# Redesigning a nanobody against an Hpt domain

The target is an Hpt domain-containing protein from Planctomycetota. The site addressed here is mostly helical, with neighbouring loops.

Target sequence: MPVPPNTPGPQSQQSPIVSEFASDPDMAELVALFVQEMPARLASLKASWQSQELSEVQRLAHQIKGASGGYGFSQVGSAAAALEKSLIALSEGSSRSSTDELRSKFDELISLCQRVRT

Starting nanobody: QVQLQESGGGLVQAGGSLRLSCAKSGRDEDTLIMGWFRQAPGKEREFVAAILWLGGNGNYADSVKGRFTILRDKGMNTAYLQMNSLEPEDTAVYYCAAVVFDSKSGSAKMFWGQGTQVTVSS

Structure prediction before any mutation:
Amino acid sequence: MPVPPNTPGPQSQQSPIVSEFASDPDMAELVALFVQEMPARLASLKASWQSQELSEVQRLAHQIKGASGGYGFSQVGSAAAALEKSLIALSEGSSRSSTDELRSKFDELISLCQRVRT
Amino acid sequence: QVQLQESGGGLVQAGGSLRLSCAKSGRDEDTLIMGWFRQAPGKEREFVAAILWLGGNGNYADSVKGRFTILRDKGMNTAYLQMNSLEPEDTAVYYCAAVVFDSKSGSAKMFWGQGTQVTVSS
């Protein structure tokens, strides 16, 4: 008989990150929308990073910072802000970040974004 | 600090239209979300519509989809709720809400307007 269906599990084995507004019924629909949009944001971030389009990565990080804060995901927002700040400093010639440090901040942001749940 | 000023409420006949405005004090770049909630007499406050300030995406309660449109004007730091095909069941106090980033605390805060009455007569 056929092998069991290949049912994808959760995309992360790490603990989920839920909204600071999770128990606020006024925010429930907004939180759900943010979680639903996250895979597309991640795809854009990864594509821009792979292409070394750092100005686009900066723009996307700025958007994630704002959206994450608005939906009560402050840990994600802080990671996005840290990446954005390093990219701004690099673009202004006051580079305080190495390529390895930028990659670490990018990886942290990706990891956190993958963990958001309703 | 952040203050929200609603306007545009009033009395309208069923099938009519109204446009609500909500002007927000403070800097535009700190605004994350603006939206509208409503509370009818004897009911819990309910979500109506919200707009992501940076991207402009609008989100709506099922009961108002297709009839209400949320709009932003970033230059005026103002959100609008265009309400068409109004029904008596839309009668409520409408509250503007904003989620605003506070750079000093590093966190977002939610602010509410005082509310504006919308009355839809049959």
């Amino acid at each position: 008989m056929p092998v069991p269906p290949n049912t994808p599990g959760p995309q992360s084995q790490q603990s989920p990150i839920v909204s600071e507004f999770a128990s606020d019924p006024d925010m429930a629909e907004l939180v759900a929308l943010f979680v639903q949009e996250m895979p597309a944001r991640l795809a854009s971030l990864k594509a821009s990073w792979q292409s070394q389009e750092l100005s686009e990565v900066q723009r996307l990080a700025h958007q994630i910072k704002g959206a994450s804060g608005g939906y009560g995901f402050s840990q994600v927002g802080s990671a996005a802000a840290a990446l954005e700040k390093s990219l701004i400093a690099l673009s202004e010639g006051s580079s305080r970040s190495s390529t390895d440090e930028l990659r670490s901040k990018f990886d942290e942001l990706i990891s956190l974004c993958q963990r958001v749940r309703t | 600090q952040v203050q929200l000023q609603e306007s545009g409420g009033g009395l309208v006949q069923a099938g009519g239209s109204l446009r609500l405005s909500c002007a927000k004090s403070g800097r535009d770049e700190d605004t994350l979300i603006m939206g509208w909630f409503r509370q009818a007499p004897g009911k819990e406050r309910e979500f109506v519509a919200a707009i992501l300030w940076l991207g402009g995406n609008g989100n709506y309660a099922d009961s108002v989809k297709g009839r209400f449109t949320i709009l932003r004007d970033k230059g005026m730091n103002t959100a609008y709720l265009q309400m068409n095909s109004l029904e008596p069941e839309d009668t409520a106090v409408y509250y503007c809400a904003a989620v605003v980033f506070d750079s000093k605390s590093g966190s977002a805060k939610m602010f509410w307007g005082q509310g504006t009455q919308v009355t839809v007569s049959s």

Numbering runs sequentially along each chain, without an antibody scheme. Every structure and change in binding described here is a computational prediction, not a measurement.

Initially, the binder's CDR1 and CDR2 loops rest on target Leu30, Leu33, Gly70 and Tyr71, while CDR3 reaches target Met27. The framework contributes too, including a salt bridge from binder Arg45 to target Asp26. Each step changes the incumbent, the best design so far.

## Step 1: valine 99 to glutamine

Problem: Binder Val99, in CDR3, grazes target Gly70. In the model, does glutamine here tighten or loosen the complex?

Solution: It loosens the modelled complex, so the starting design stays. No reliable pose emerges to explain why.

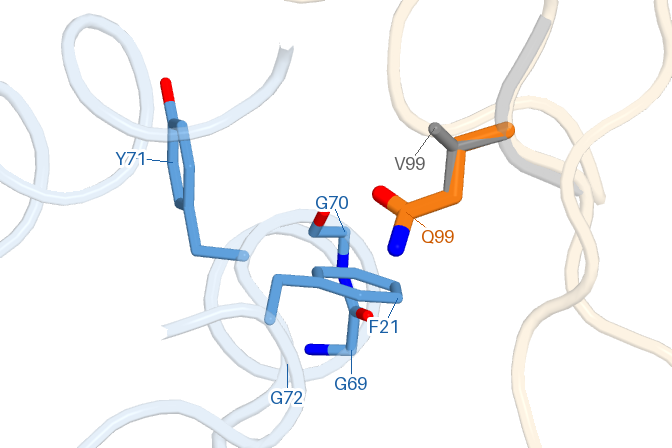
Valine 99 (gray) to glutamine (orange), overlaid on the earlier pose near target Phe21, Gly70 and Tyr71 (blue). Throughout, dashed lines are the polar contacts of just the one model drawn; the text follows the consensus of the predictions, so the two can differ.

## Step 2: isoleucine 33 to leucine, alanine 108 to serine

Problem: Binder Ile33, in CDR1, touches target Leu30, Gly70 and Tyr71; binder Ala108, in CDR3, brushes target Gly69. Do leucine and serine, respectively, leave affinity intact?

Solution: No, predicted affinity actually rises greatly, and both changes enter the incumbent. The pose shifts, with binder Leu33 keeping target Gly70 and Tyr71. Ser108 meets target Phe21, hydrogen-bonds to the backbone of Gly69, and bonds through its own backbone to Glu20. Binder Leu54 and Val99 gain contact with target Gly66 and Phe21, respectively. The new hydrogen bonds may anchor CDR3, but neither change can be credited alone.

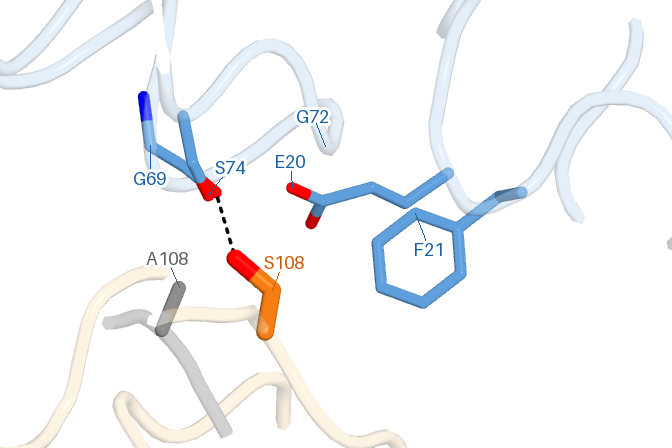
Alanine 108 to serine, with target Glu20, Phe21 and Gly69.

## Step 3: leucine 52 to phenylalanine

Problem: Binder Leu52, in CDR2, lies against target Ala67 and Tyr71. With phenylalanine there, how well does the nanobody bind?

Solution: Probably far less well, the model says, and leucine stays. The ring keeps both partners, but binder Leu54 loses target Gly66, suggesting that the extra bulk displaces the loop.

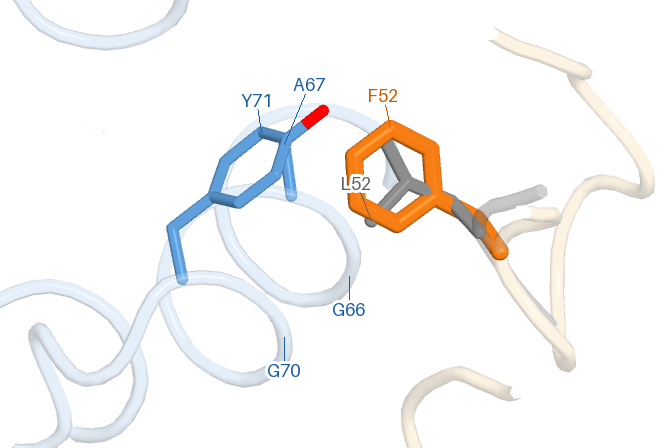
Leucine 52 to phenylalanine, with target Gly66, Ala67 and Tyr71.

## Step 4: leucine 54 to lysine

Problem: Binder Leu54, in CDR2, touches target His62, Lys65 and Gly66. Does lysine weaken or strengthen binding?

Solution: It sharply weakens predicted binding and is dropped. Lys54 finds no lasting contact, perhaps because target Lys65 repels its positive charge.

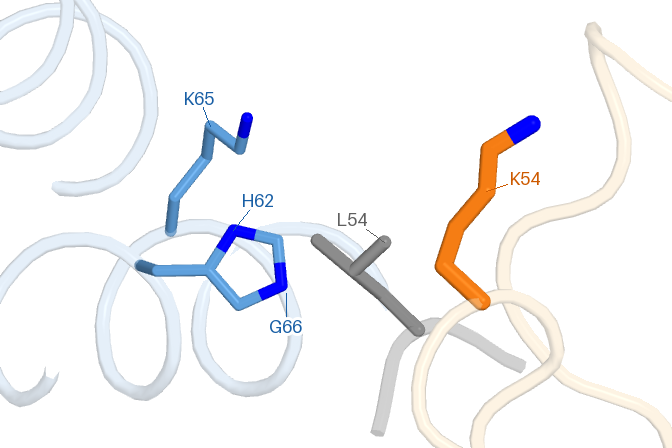
Leucine 54 to lysine, with target His62, Lys65 and Gly66.

## Step 5: asparagine 59 to tryptophan, serine 108 to arginine

Problem: Binder Asn59, in CDR2, hydrogen-bonds to target Tyr71, while Ser108 engages target Glu20, Phe21 and Gly69. Do tryptophan and arginine tighten or loosen the complex?

Solution: They greatly loosen the modelled complex, and the incumbent stands. The variant cannot be placed reliably. Both side chains are much larger, so either might crowd the interface.

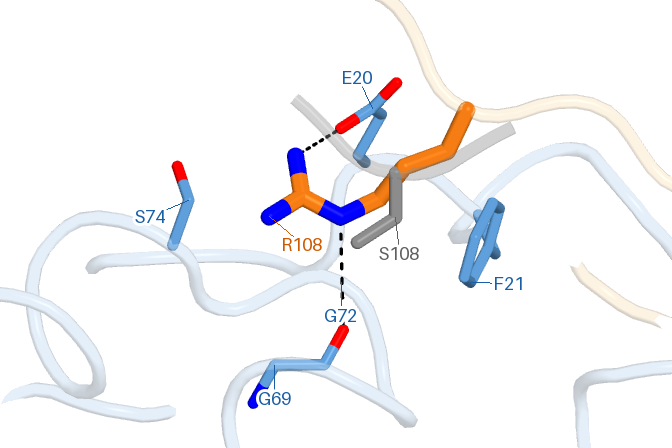
Serine 108 to arginine, with target Glu20, Phe21 and Gly69.

## Step 6: leucine 52 to aspartate, asparagine 59 to methionine

Problem: Binder Leu52 touches target Ala67 and Tyr71, and binder Asn59 bonds to that tyrosine. Do aspartate and methionine leave affinity intact?

Solution: No, predicted affinity drops steeply, and neither is kept. Asp52 touches target Gly66 and Ala67, and Met59 spreads over target Leu30, Leu33, Phe34 and Tyr71. Binder Ser108 loses its backbone bond to target Glu20. Burying a charge and giving up hydrogen bonds may outweigh the added packing.

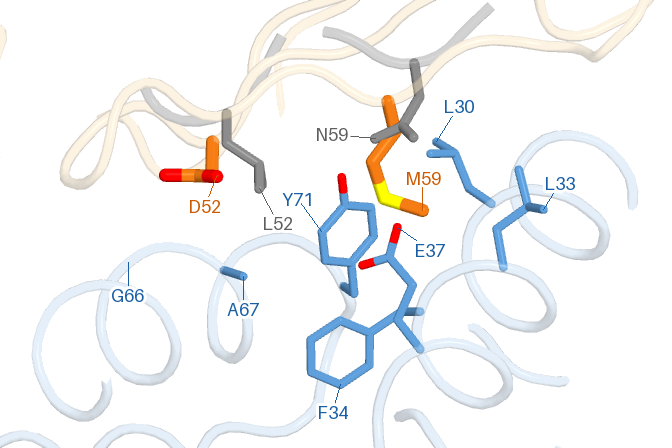
Leucine 52 to aspartate and asparagine 59 to methionine, with target Leu30, Phe34, Ala67 and Tyr71.

## Step 7: valine 99 to threonine, serine 107 to arginine

Problem: In CDR3, Val99 sits against target Phe21 and Gly70, and Ser107 against target Glu20. With threonine and arginine in their places, how well does the nanobody bind?

Solution: About as well as before, by prediction, so the incumbent remains. Thr99 keeps target Phe21 and hydrogen-bonds to the backbone of Gly70; Arg107 still touches target Glu20. Threonine's valine-like shape probably preserves the fit, though the two changes could offset each other.

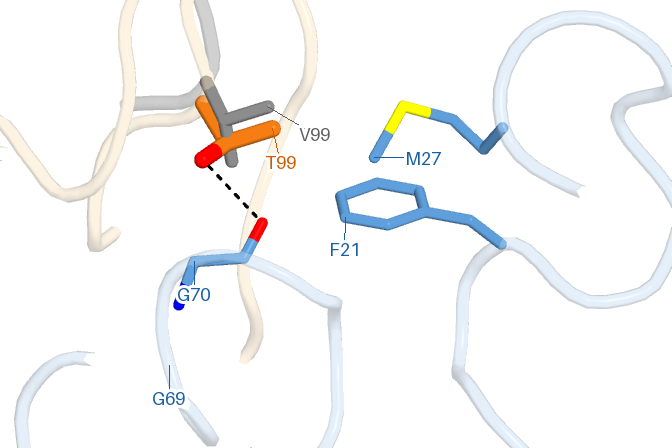
Valine 99 to threonine, with target Phe21 and Gly70.

## Step 8: valine 99 to tyrosine

Problem: Binder Val99 contacts target Phe21 and Gly70. Does tyrosine weaken or strengthen binding?

Solution: It severely weakens computed binding, and valine stays. There is no dependable pose, but an aromatic ring may be too large for this space.

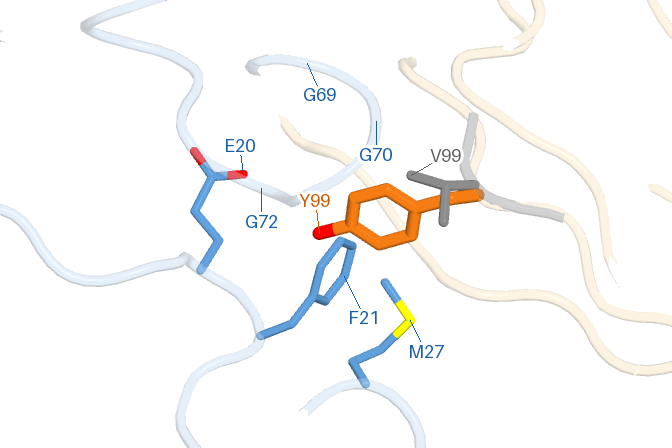
Valine 99 to tyrosine, overlaid on the earlier pose near target Phe21, Met27 and Gly70.

## Step 9: valine 99 to glutamine

Problem: Binder Val99 now rests on target Phe21 and Gly70, a closer fit than in step 1. In this setting, does glutamine tighten or loosen the complex?

Solution: It greatly loosens the modelled complex and is discarded. The pose is again uncertain. A longer polar side chain may fit poorly where compact valine sits.

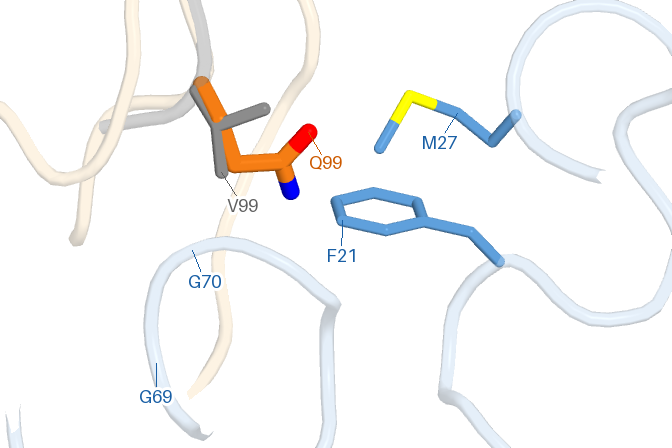
Valine 99 to glutamine, overlaid on the earlier pose near target Phe21 and Gly70.

## Step 10: serine 107 to arginine, serine 108 to leucine

Problem: Both binder serines contact target Glu20, and Ser108 also engages target Phe21 and Gly69. Do arginine and leucine leave affinity intact?

Solution: No, predicted affinity falls heavily, so both serines stay. Arg107 has no stable partner. Leu108 touches target Glu20, Phe21 and Gly72 without serine's hydrogen bonds, and binder Val99 loses target Gly70. Since arginine is tolerated in step 7, leucine is the likelier cause.

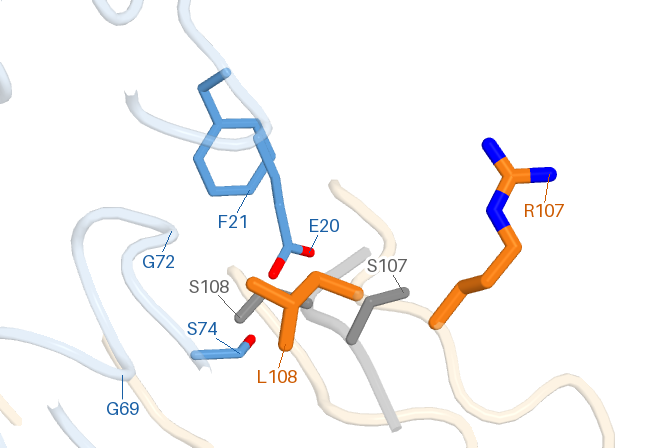
Serine 107 to arginine and serine 108 to leucine, with target Glu20, Phe21 and Gly72.

## Step 11: leucine 52 to isoleucine, leucine 54 to lysine

Problem: Binder Leu52 meets target Ala67 and Tyr71; binder Leu54 meets target His62, Lys65 and Gly66. With isoleucine and lysine, how well does the nanobody bind?

Solution: It is expected to bind far less well, and the incumbent holds. Ile52 keeps both partners and adds target Gly66, while Lys54 again fails to settle. Lysine alone could explain the loss, as step 4 shows, leaving isoleucine's effect unknown.

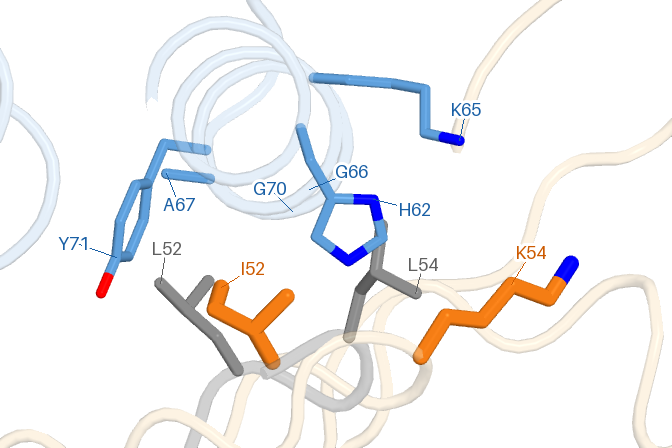
Leucine 52 to isoleucine and leucine 54 to lysine, with target His62, Lys65, Ala67 and Tyr71.

## Step 12: leucine 33 to valine, serine 108 to threonine

Problem: Binder Leu33 covers target Gly70 and Tyr71, while Ser108 holds target Glu20, Phe21 and Gly69. Do valine and threonine weaken or strengthen binding?

Solution: They greatly weaken predicted binding and are rejected. No trustworthy pose results. Both residues branch close to the backbone, which might disturb a tight fit, but their effects cannot be separated.

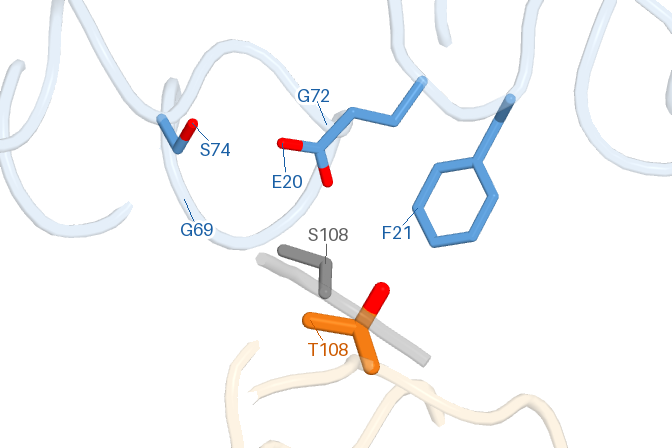
Serine 108 to threonine, with target Glu20, Phe21 and Gly69.

## Step 13: leucine 54 to aspartate

Problem: Binder Leu54 leans on target His62, Lys65 and Gly66. Does aspartate tighten or loosen the complex?

Solution: Neither; the modelled complex is about as tight, and leucine stays. Asp54 touches and hydrogen-bonds to target His62, which may repay the lost packing. The contrast with lysine suggests that the sign of the charge matters here.

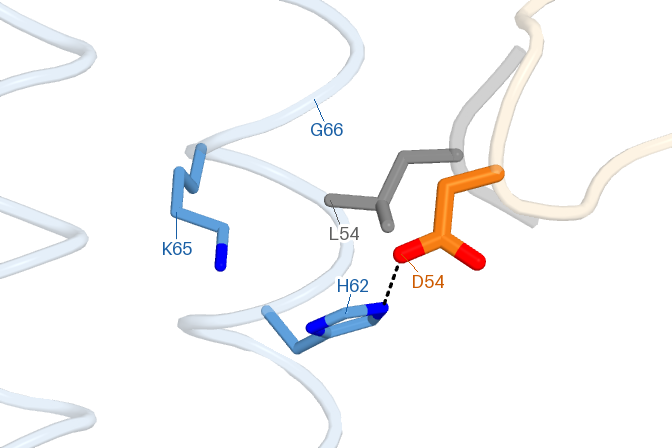
Leucine 54 to aspartate, with target His62, Lys65 and Gly66.

## Step 14: leucine 33 to arginine, serine 108 to arginine

Problem: Binder Leu33 contacts target Gly70 and Tyr71, and Ser108 contacts target Glu20, Phe21 and Gly69. Do two arginines leave affinity intact?

Solution: No, computed affinity plunges, and neither is adopted. The pose is unresolved. Target glycines allow a close approach, which probably leaves little room for long, charged side chains.

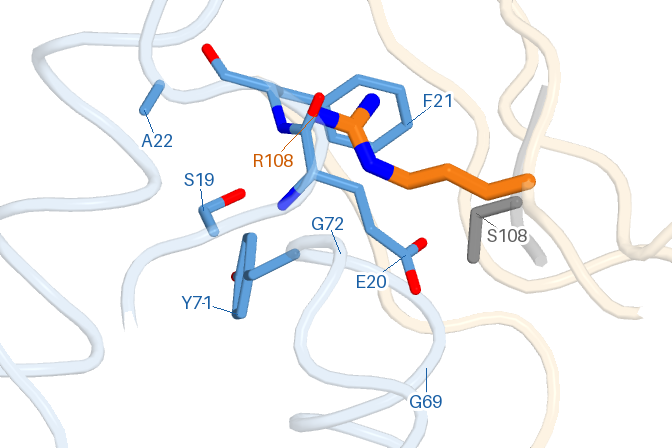
Serine 108 to arginine, overlaid on the earlier pose near target Glu20, Phe21 and Gly69.

## Step 15: valine 99 to histidine

Problem: Binder Val99 nestles against target Phe21 and Gly70. After a change to histidine, how well does the nanobody bind?

Solution: Probably much less well, according to the model, so valine remains. No convincing pose appears. As with glutamine and tyrosine, size is a plausible cause.

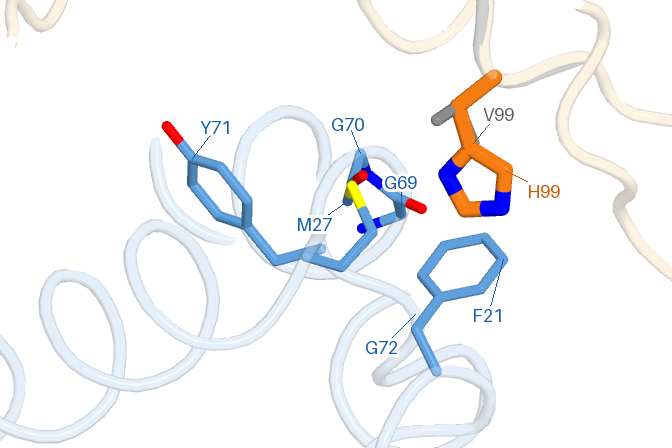
Valine 99 to histidine, overlaid on the earlier pose near target Phe21, Met27 and Gly70.

## Step 16: serine 107 to lysine

Problem: Binder Ser107 touches target Glu20. Does lysine weaken or strengthen binding?

Solution: It strengthens predicted binding and joins the incumbent. Lys107 still rests against target Glu20, with no salt bridge evident. Opposite charges may help, but arginine brings no gain in its paired steps, and the contacts alone do not explain the improvement.

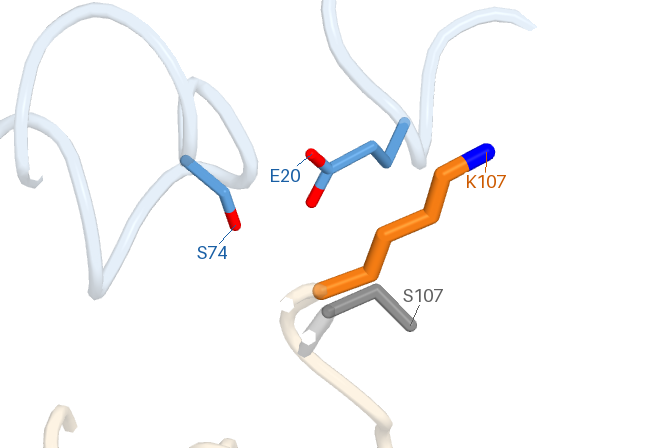
Serine 107 to lysine, with target Glu20 and Ser74.

## Step 17: leucine 54 to aspartate

Problem: With Lys107 in place, binder Leu54 touches target His62 and Gly66. Does aspartate now tighten or loosen the complex?

Solution: Neither; modelled binding is roughly unchanged, and the incumbent stays. Asp54 again hydrogen-bonds to target His62, and binder Arg45 adds packing against target Asp26. A polar contact seems once more to substitute for a nonpolar one.

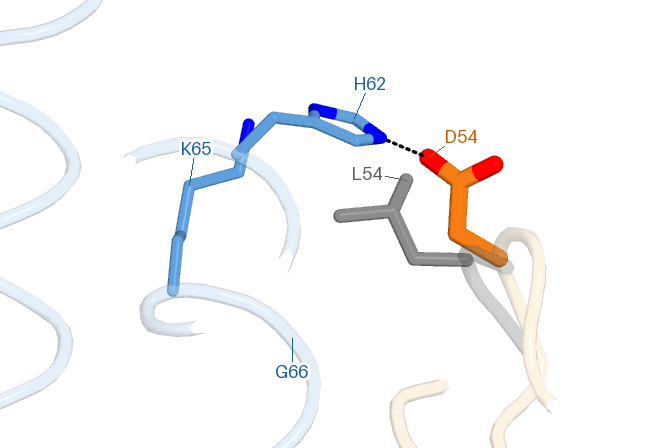
Leucine 54 to aspartate, with target His62, Lys65 and Gly66.

## What the predictions favor

The best design comes from step 16 and carries isoleucine 33 to leucine, serine 107 to lysine and alanine 108 to serine. It is predicted to bind far better than the start, with a confidently modelled interface.

Final nanobody: QVQLQESGGGLVQAGGSLRLSCAKSGRDEDTLLMGWFRQAPGKEREFVAAILWLGGNGNYADSVKGRFTILRDKGMNTAYLQMNSLEPEDTAVYYCAAVVFDSKSGKSKMFWGQGTQVTVSS

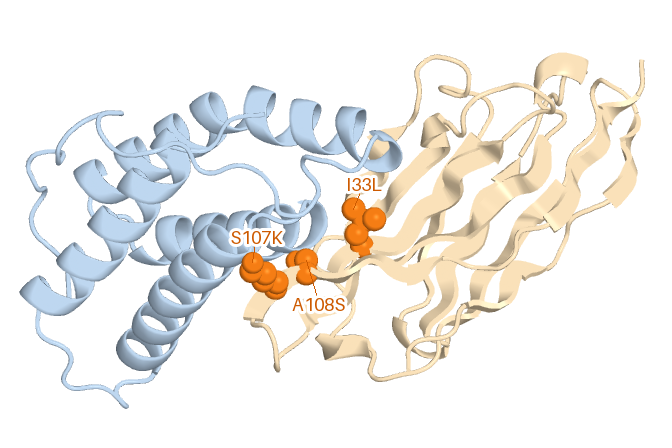
The final complex, with the target pale blue, the binder pale orange and the changed side chains as orange spheres.

In CDR3, the predictions favor serine at 108, which in the final model touches target Phe21 and hydrogen-bonds with Glu20, Gly69 and Ser74. Binder position 99 suits compact valine, or possibly threonine, against target Phe21 and Gly70. Position 107 suits lysine beside target Glu20.

Around target Tyr71, they favor binder leucines at 33 and 52 and a hydrogen-bonding asparagine at 59. Binder position 54 accepts leucine or aspartate beside target His62. Binder Phe37, Arg45, Phe47, Ala50, Met110 and Trp112 cover the target helix from Asp26 to Leu30, though no step tests them.

The predictions argue against glutamine, histidine or tyrosine at binder position 99, phenylalanine at 52 and lysine at 54. They also disfavor aspartate at 52 and residues larger than serine at 108, although that evidence comes only from paired changes.